Designing a nanobody against a Bacillus DUF2187 protein

The target is a DUF2187 domain-containing protein from the Bacillus cereus group, or possibly one domain of it.

Target sequence: MDHNTKVKLGDYVQFLYRKNSNLQLTGFVVNILQNTIVVDITEMVDIEVDDVRQVVKHGYYNKVVPTQIKNNAS

Starting nanobody (VHH): QVQLVESGGGLVQAGGSLRLSCAASGSISSINLMGWYRQAPGKERELVAAITRISGRTYYADSVKGRFTISRDNAKNTVYLQMNSLKPEDTAVYYCAALDIRLLIRYWGQGTQVTVSS

Backbone model:
Amino acid sequence: MDHNTKVKLGDYVQFLYRKNSNLQLTGFVVNILQNTIVVDITEMVDIEVDDVRQVVKHGYYNKVVPTQIKNNAS
Amino acid sequence: QVQLVESGGGLVQAGGSLRLSCAASGSISSINLMGWYRQAPGKERELVAAITRISGRTYYADSVKGRFTISRDNAKNTVYLQMNSLKPEDTAVYYCAALDIRLLIRYWGQGTQVTVSS
Repeated sequence: MDHNTKVKLGDYVQFLYRKNSNLQLTGFVVNILQNTIVVDITEMVDIEVDDVRQVVKHGYYNKVVPTQIKNNAS
Repeated sequence: QVQLVESGGGLVQAGGSLRLSCAASGSISSINLMGWYRQAPGKERELVAAITRISGRTYYADSVKGRFTISRDNAKNTVYLQMNSLKPEDTAVYYCAALDIRLLIRYWGQGTQVTVSS
């Protein structure tokens, strides 16, 4: 948030895994705190990680904006 | 392509309950997460509740914890939002959303109006 990247609950972010900086993770923002966010990475990885919820400091993730598709039945 | 059809919205008195449904169809096997967002006039769309497809992990906005419950019927490819103890501030258009994280696509339903009168 302090780095011009504005995220909300339910946004998607990419960040480097703390225990292996060669691994980029993508996940769903589930909590926003003063200095960090909490990200759920379940169902996105085939590898073992220490926790499906990752805590990431502000400035260490990038927002991913998915392509938005509206219901075309309108 | 994924289609999402919401139902169950309406007008209800404060303290009442509603159950929203969202039926998903089409290429749904790749969906990782489904959820509900809401948008009141003049406000940004906000997440209300989400449920992950395989593990079934649920998340809620603080404003609805203890009052709203998200659930999924895998056989019907439908998610539900049970809304209890409704308040006037819950008034909004509620949108079902589905995410395919591998393609980075978020699908939206048409929205269903929920109006809570005092």

The target's site spans strand residues including Tyr12, Phe28, Val30, Asp40 and Thr67 to Lys70, with loop residues such as Glu43 and Pro66. Numbering is sequential along each chain and follows no antibody scheme. Nothing here has been measured: every structure and outcome is computed. Each mutant is compared with the working design, the best so far, and every change is in the binder.

How do G56P and I105H look for binding? Gly56 in CDR2 grazes target Glu43, and Ile105 in CDR3 rests on target Ile69. Unremarkable, with predicted binding about unchanged, so the starting design stays. His105 reaches target Thr67 as well as Ile69, while Pro56 makes no steady contact and binder Ile54 loses Glu43. Gains and losses may cancel.

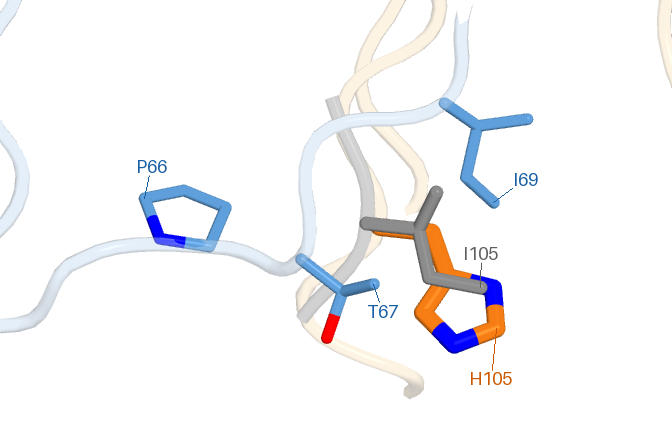
I105H beside target Pro66, Thr67 and Ile69, with the old side chain gray, the new one orange and target residues blue. The close-ups each come from a single predicted structure, whose polar contacts are dashed; the text follows the consensus of the predictions, so the two can differ.

Do R57F and L104S make the binder stickier? Arg57 forms a salt bridge with target Asp40, hydrogen-bonds to Thr42 and touches Val52, though it lies near the like-charged Arg53. Leu104 contacts target Val64 and pairs its backbone with Thr67. No, less sticky by prediction, with no reliable binding arrangement. Phenylalanine cannot form the salt bridge and serine offers little nonpolar surface, so either could be responsible.

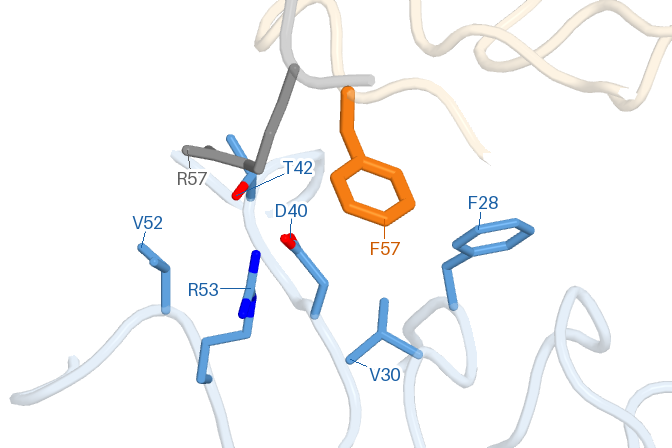
R57F near target Asp40, Thr42, Val52 and Arg53.

Does the I105Q, R106W mutant hold on more tightly? Ile105 lies against target Ile69. Arg106 hydrogen-bonds to the backbone of target Gly10, touches Tyr12, Pro66 and Gln68, and pairs its backbone with Thr67 and Ile69. Seemingly not; its predicted grip loosens, and its placement is uncertain. A rigid indole may fit poorly where a flexible arginine lay, though Gln105 could contribute.

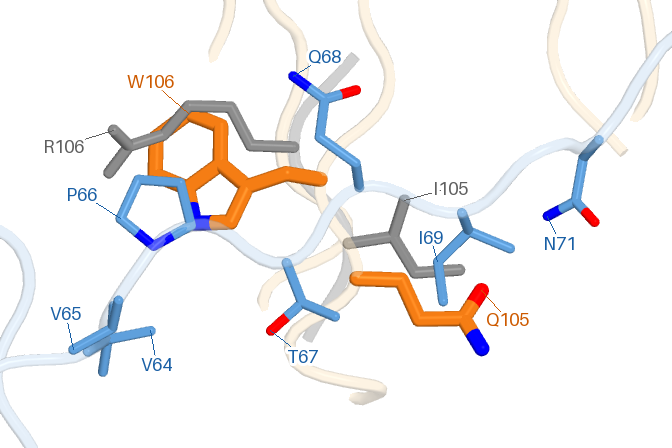
R106W and I105Q along target Val64 to Ile69.

How does R106W look alongside I54G? Arg106 lies among target Gly10, Tyr12 and Pro66, while Ile54 touches target Glu43 and bonds to it through the backbone. Poor; predicted binding deteriorates, with no trustworthy fit. Glycine may loosen CDR2, but suspicion grows around the recurring tryptophan.

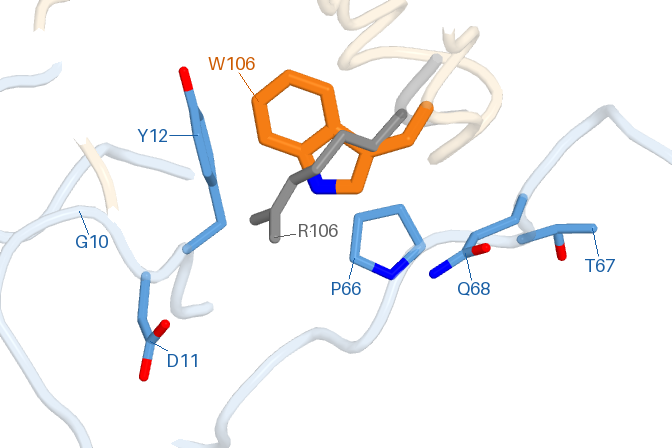
R106W near target Gly10, Tyr12, Pro66 and Gln68.

Do Y59Q and I105S make the binder stickier? Tyr59 in CDR2 covers target Val30, Asp40 and Arg53, hydrogen-bonding to the latter two, and Ile105 meets target Ile69. No, the mutant is modelled as less sticky and cannot be placed with confidence. Both changes give up nonpolar surface, a plausible cost against valine and isoleucine.

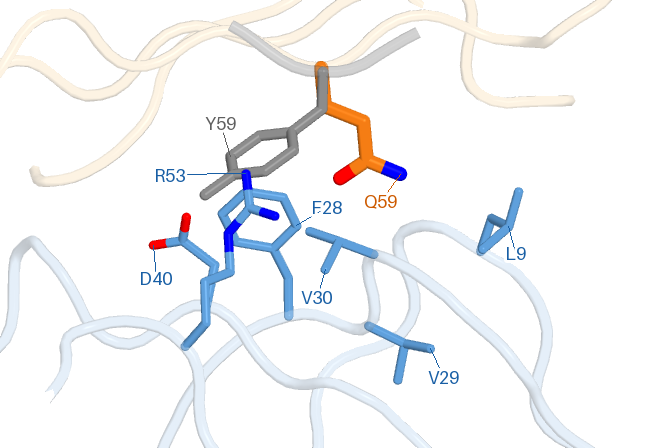
Y59Q near target Val30, Asp40 and Arg53.

Does the L33I, Y107S mutant hold on more tightly? Leu33 in CDR1 sits on target Phe28, and Tyr107 on target Ile69. Seemingly not; the computed grip weakens and no convincing complex emerges. Isoleucine's earlier branch may suit Phe28 less well, or serine may leave Ile69 uncovered.

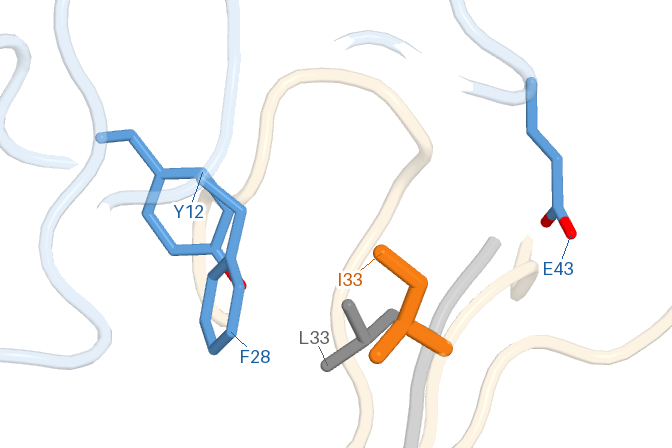
L33I, laid onto the working design's pose, near target Tyr12, Phe28 and Glu43.

How do T52K and L99Y look for binding? Thr52 only brushes target Glu43, while Leu99 in CDR3 contacts target Tyr12 and Pro66. Poor; binding is predicted to deteriorate, and the arrangement is unresolved. Lysine might complement Glu43, but both replacements are larger and could crowd the interface.

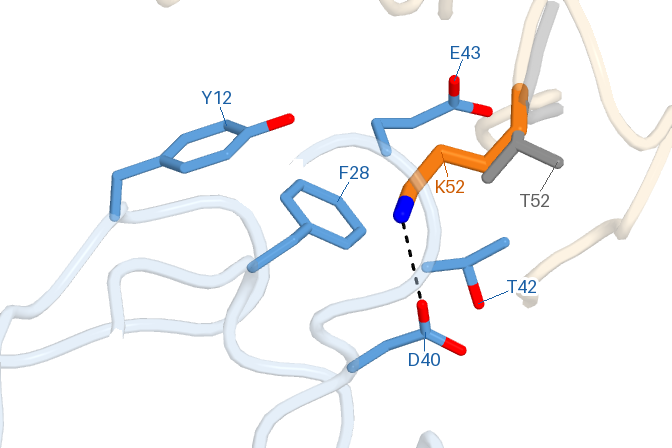
T52K near target Phe28, Asp40, Thr42 and Glu43.

Do I105L and R106W make the binder stickier? Ile105 touches target Ile69, and Arg106 bridges target Gly10 and the Thr67 to Ile69 strand. No, less sticky in the prediction, again without a dependable fit. Tryptophan at 106 has now fared badly with three different partners, making it the likelier cause. The working design is still the starting one.

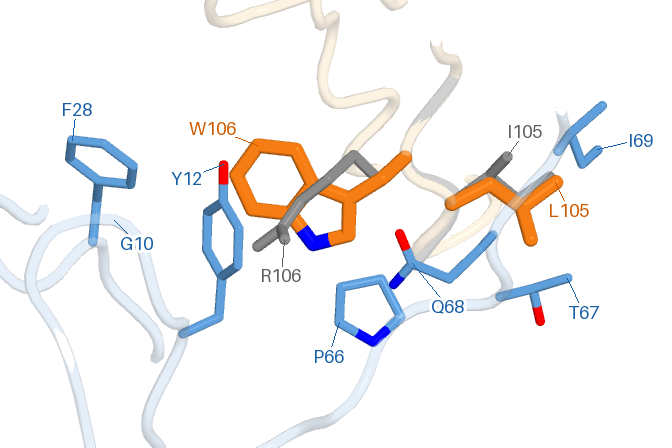
R106W and I105L, laid onto the working design's pose, near target Gly10, Tyr12 and Pro66 to Ile69.

Does the L33F, I105L mutant hold on more tightly? Leu33 contacts only target Phe28, and Ile105 only target Ile69. Seemingly yes, and by a large predicted margin, so this becomes the working design. Phe33 spans target Phe28 and Asp40. Leu105 touches both Thr67 and Ile69 and gains a backbone hydrogen bond to Tyr12. An aromatic partner for Phe28 and a better-fitting branch at 105 could each help, and the credit cannot be divided.

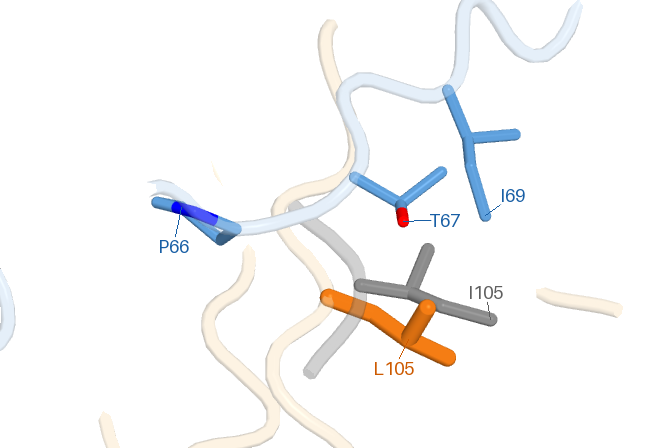
I105L beside target Pro66, Thr67 and Ile69.

How do D100E and L105Y look for binding? Asp100 skims target Tyr12, while Leu105 contacts target Thr67 and Ile69 and bonds through its backbone to Tyr12. Unremarkable; predicted binding is about the same, and neither change is kept. Glu100 stays peripheral and Tyr105 reproduces leucine's contacts, suggesting that position 105 has room for a ring.

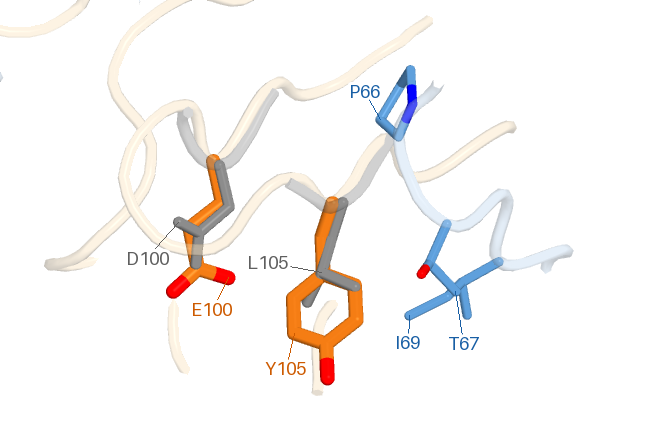
L105Y, from the mutant also carrying D100E, beside target Pro66, Thr67 and Ile69.

Do I54L and R106K make the binder stickier? Ile54 now hardly meets target Glu43. Arg106 bonds to target Gly10, touches Tyr12 and Pro66, and pairs with the Thr67 to Ile69 strand. No, about equally sticky as modelled, so the working design stands. Leu54 rests on Glu43, and binder Arg102 gains a salt bridge with target Asp46. Lys106 loses the Gly10 bond but keeps the other contacts and adds Gln68, so a long, flexible, positive side chain appears to suffice.

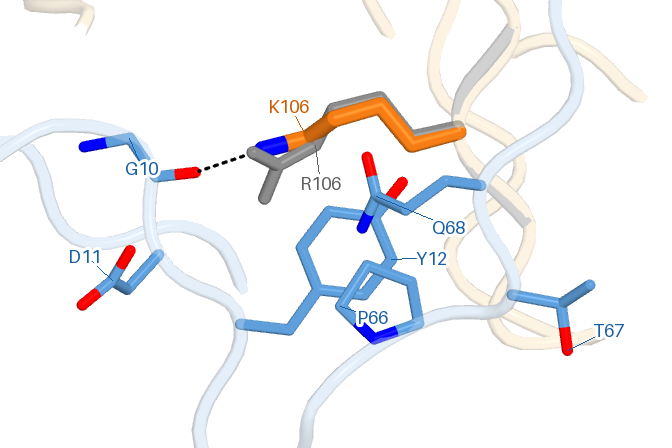
R106K near target Gly10, Tyr12, Pro66 and Gln68.

Does the Y59M, R106Q mutant hold on more tightly? Tyr59 covers target Val30, Asp40 and Arg53 and hydrogen-bonds to Asp40, while Arg106 engages target Gly10, Tyr12 and Pro66. Seemingly not; its predicted grip loosens greatly. Met59 touches Phe28 and Val30 but abandons Asp40 and Arg53, and binder Phe33 also loses Asp40. Gln106 keeps the backbone pairing and hydrogen-bonds to Tyr12, but gives up the Gly10 bond and the charge. Since lysine manages without that bond, the losses around Asp40 or the missing charge are likelier causes.

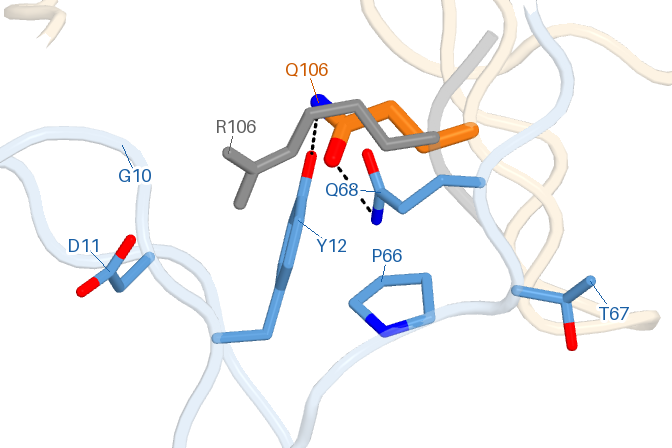
R106Q near target Gly10, Tyr12, Pro66 and Thr67.

How do L99F and R106W look for binding? Leu99 now touches target Tyr12 and Phe28, and Arg106 bonds to target Gly10, Thr67 and Ile69. Poor; computed binding deteriorates, and the binder shifts position. Phe99 trades Phe28 for Val64, while Trp106 touches Tyr12 and Pro66 but loses all those hydrogen bonds. Binder Leu47 and Ala50 also leave Phe28. The added bulk may push CDR3 off the target strand.

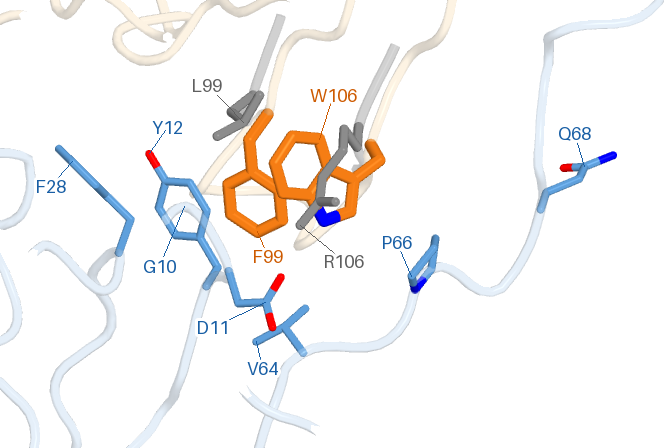
R106W and L99F near target Gly10, Tyr12, Phe28, Val64 and Pro66.

Do L99D and D100S make the binder stickier? Leu99 lies against target Tyr12 and Phe28, and Asp100 has only a glancing contact with Tyr12. Yes, stickier by prediction, and both changes enter the working design. Asp99 touches Tyr12 and hydrogen-bonds to it, Ser100 makes no steady contact, and binder Arg106 regains target Gln68. However, binder Tyr37 loses its bond to target Gly10, and Leu105 its bond to Tyr12. The new hydrogen bond or the removal of charge from 100 may help, but the contacts do not clearly explain the gain.

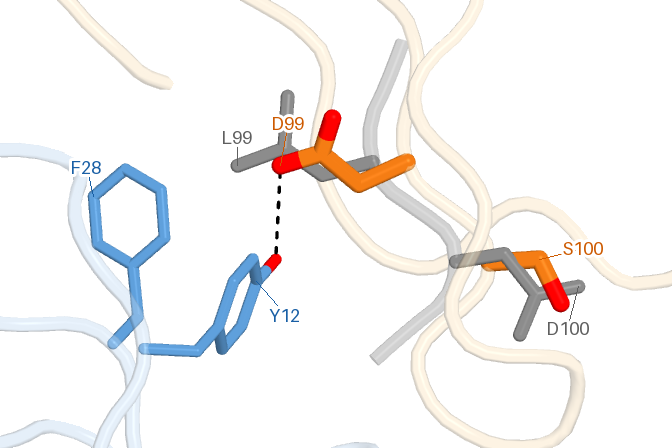
L99D and D100S near target Tyr12 and Phe28.

Does the D99M, I101L mutant hold on more tightly? Asp99 hydrogen-bonds to target Tyr12, and Ile101 touches target Tyr12 and Thr26. Seemingly not; its modelled grip stays similar, and it is set aside. Met99 contacts Tyr12 and Phe28, Leu101 contacts Tyr12, Gly27 and Ile41, and the bonds from binder Tyr37 and Leu105 return. These gains may offset the lost aspartate bond, so an acid at 99 does not appear essential.

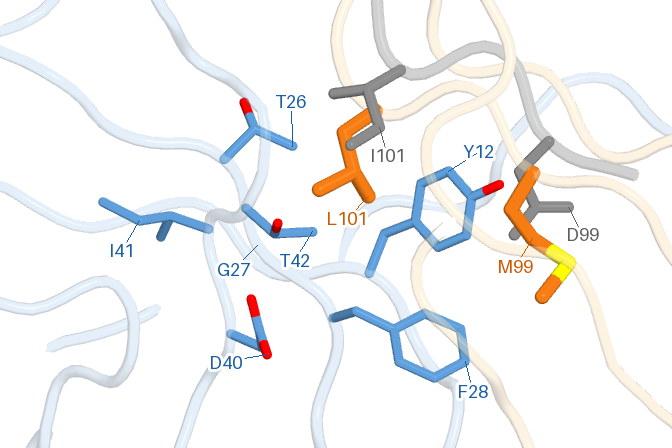
I101L and D99M near target Tyr12, Thr26, Gly27, Phe28 and Ile41.

How do I54W and Y59H look for binding? Ile54 grazes target Glu43, while Tyr59 spans target Val30, Asp40 and Arg53. Poor; predicted binding deteriorates. Trp54 touches Glu43 and hydrogen-bonds to it. His59 keeps Val30 and the Asp40 bond but misses Arg53. Tyrosine's longer reach may matter, although a cost from tryptophan cannot be excluded.

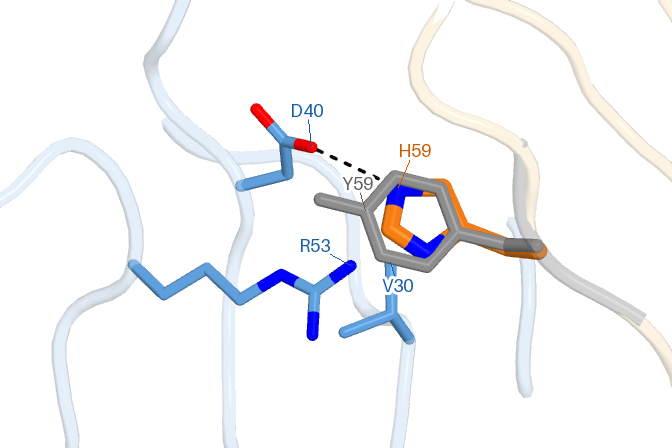
Y59H near target Val30, Asp40 and Arg53.

Do I54V and L105G make the binder stickier? Ile54 sits at the fringe of target Glu43, and Leu105 covers target Thr67 and Ile69. No, far less sticky in the prediction. Val54 gains contact and a backbone bond with Glu43, but Gly105 scarcely reaches the target, and binder Trp108 loses its backbone bond to target Asn71. Glycine probably removes useful packing and makes the paired strand too flexible.

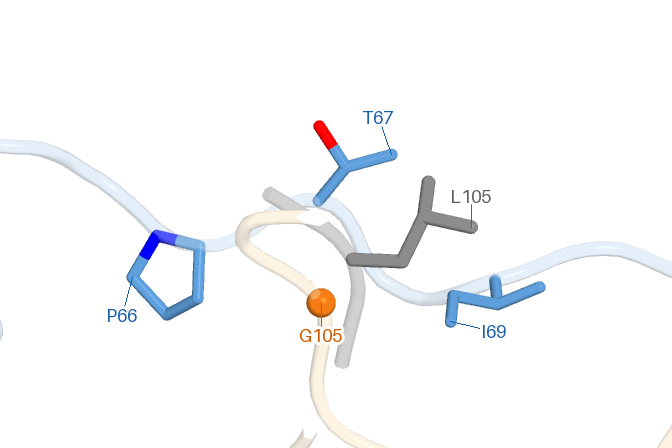
L105G beside target Pro66, Thr67 and Ile69.

The best design overall carries L33F, L99D, D100S and I105L. It is predicted to bind far better than the start, with moderate confidence in its interface.

Final sequence: QVQLVESGGGLVQAGGSLRLSCAASGSISSINFMGWYRQAPGKERELVAAITRISGRTYYADSVKGRFTISRDNAKNTVYLQMNSLKPEDTAVYYCAADSIRLLLRYWGQGTQVTVSS

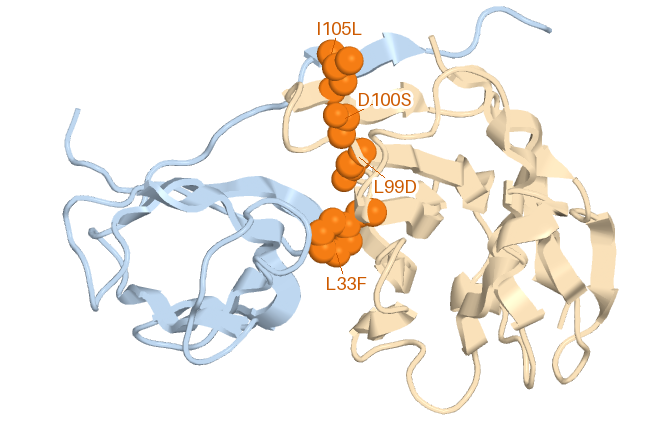
The final complex, with the target pale blue, the binder pale orange and the side chains that differ from the start as orange spheres.

The predictions favor a binder whose residues 104 to 108 pair backbone to backbone with target Thr67, Ile69 and Asn71. Position 105 needs a substantial side chain over Thr67 and Ile69, such as leucine or tyrosine, and 106 suits arginine or lysine. Near target Tyr12, aspartate or methionine at 99 works with serine at 100 and a branched nonpolar residue at 101. Target Phe28 is best covered in designs with Phe33, supported by framework Leu47 and by Ala50, while target Asp40 is served by Arg57's charge and Tyr59's ring and hydroxyl. Because changes came in pairs, individual preferences remain inferences, but the predictions argue against tryptophan at 106, glycine at 105, aromatic rings at 99 and replacing Tyr59.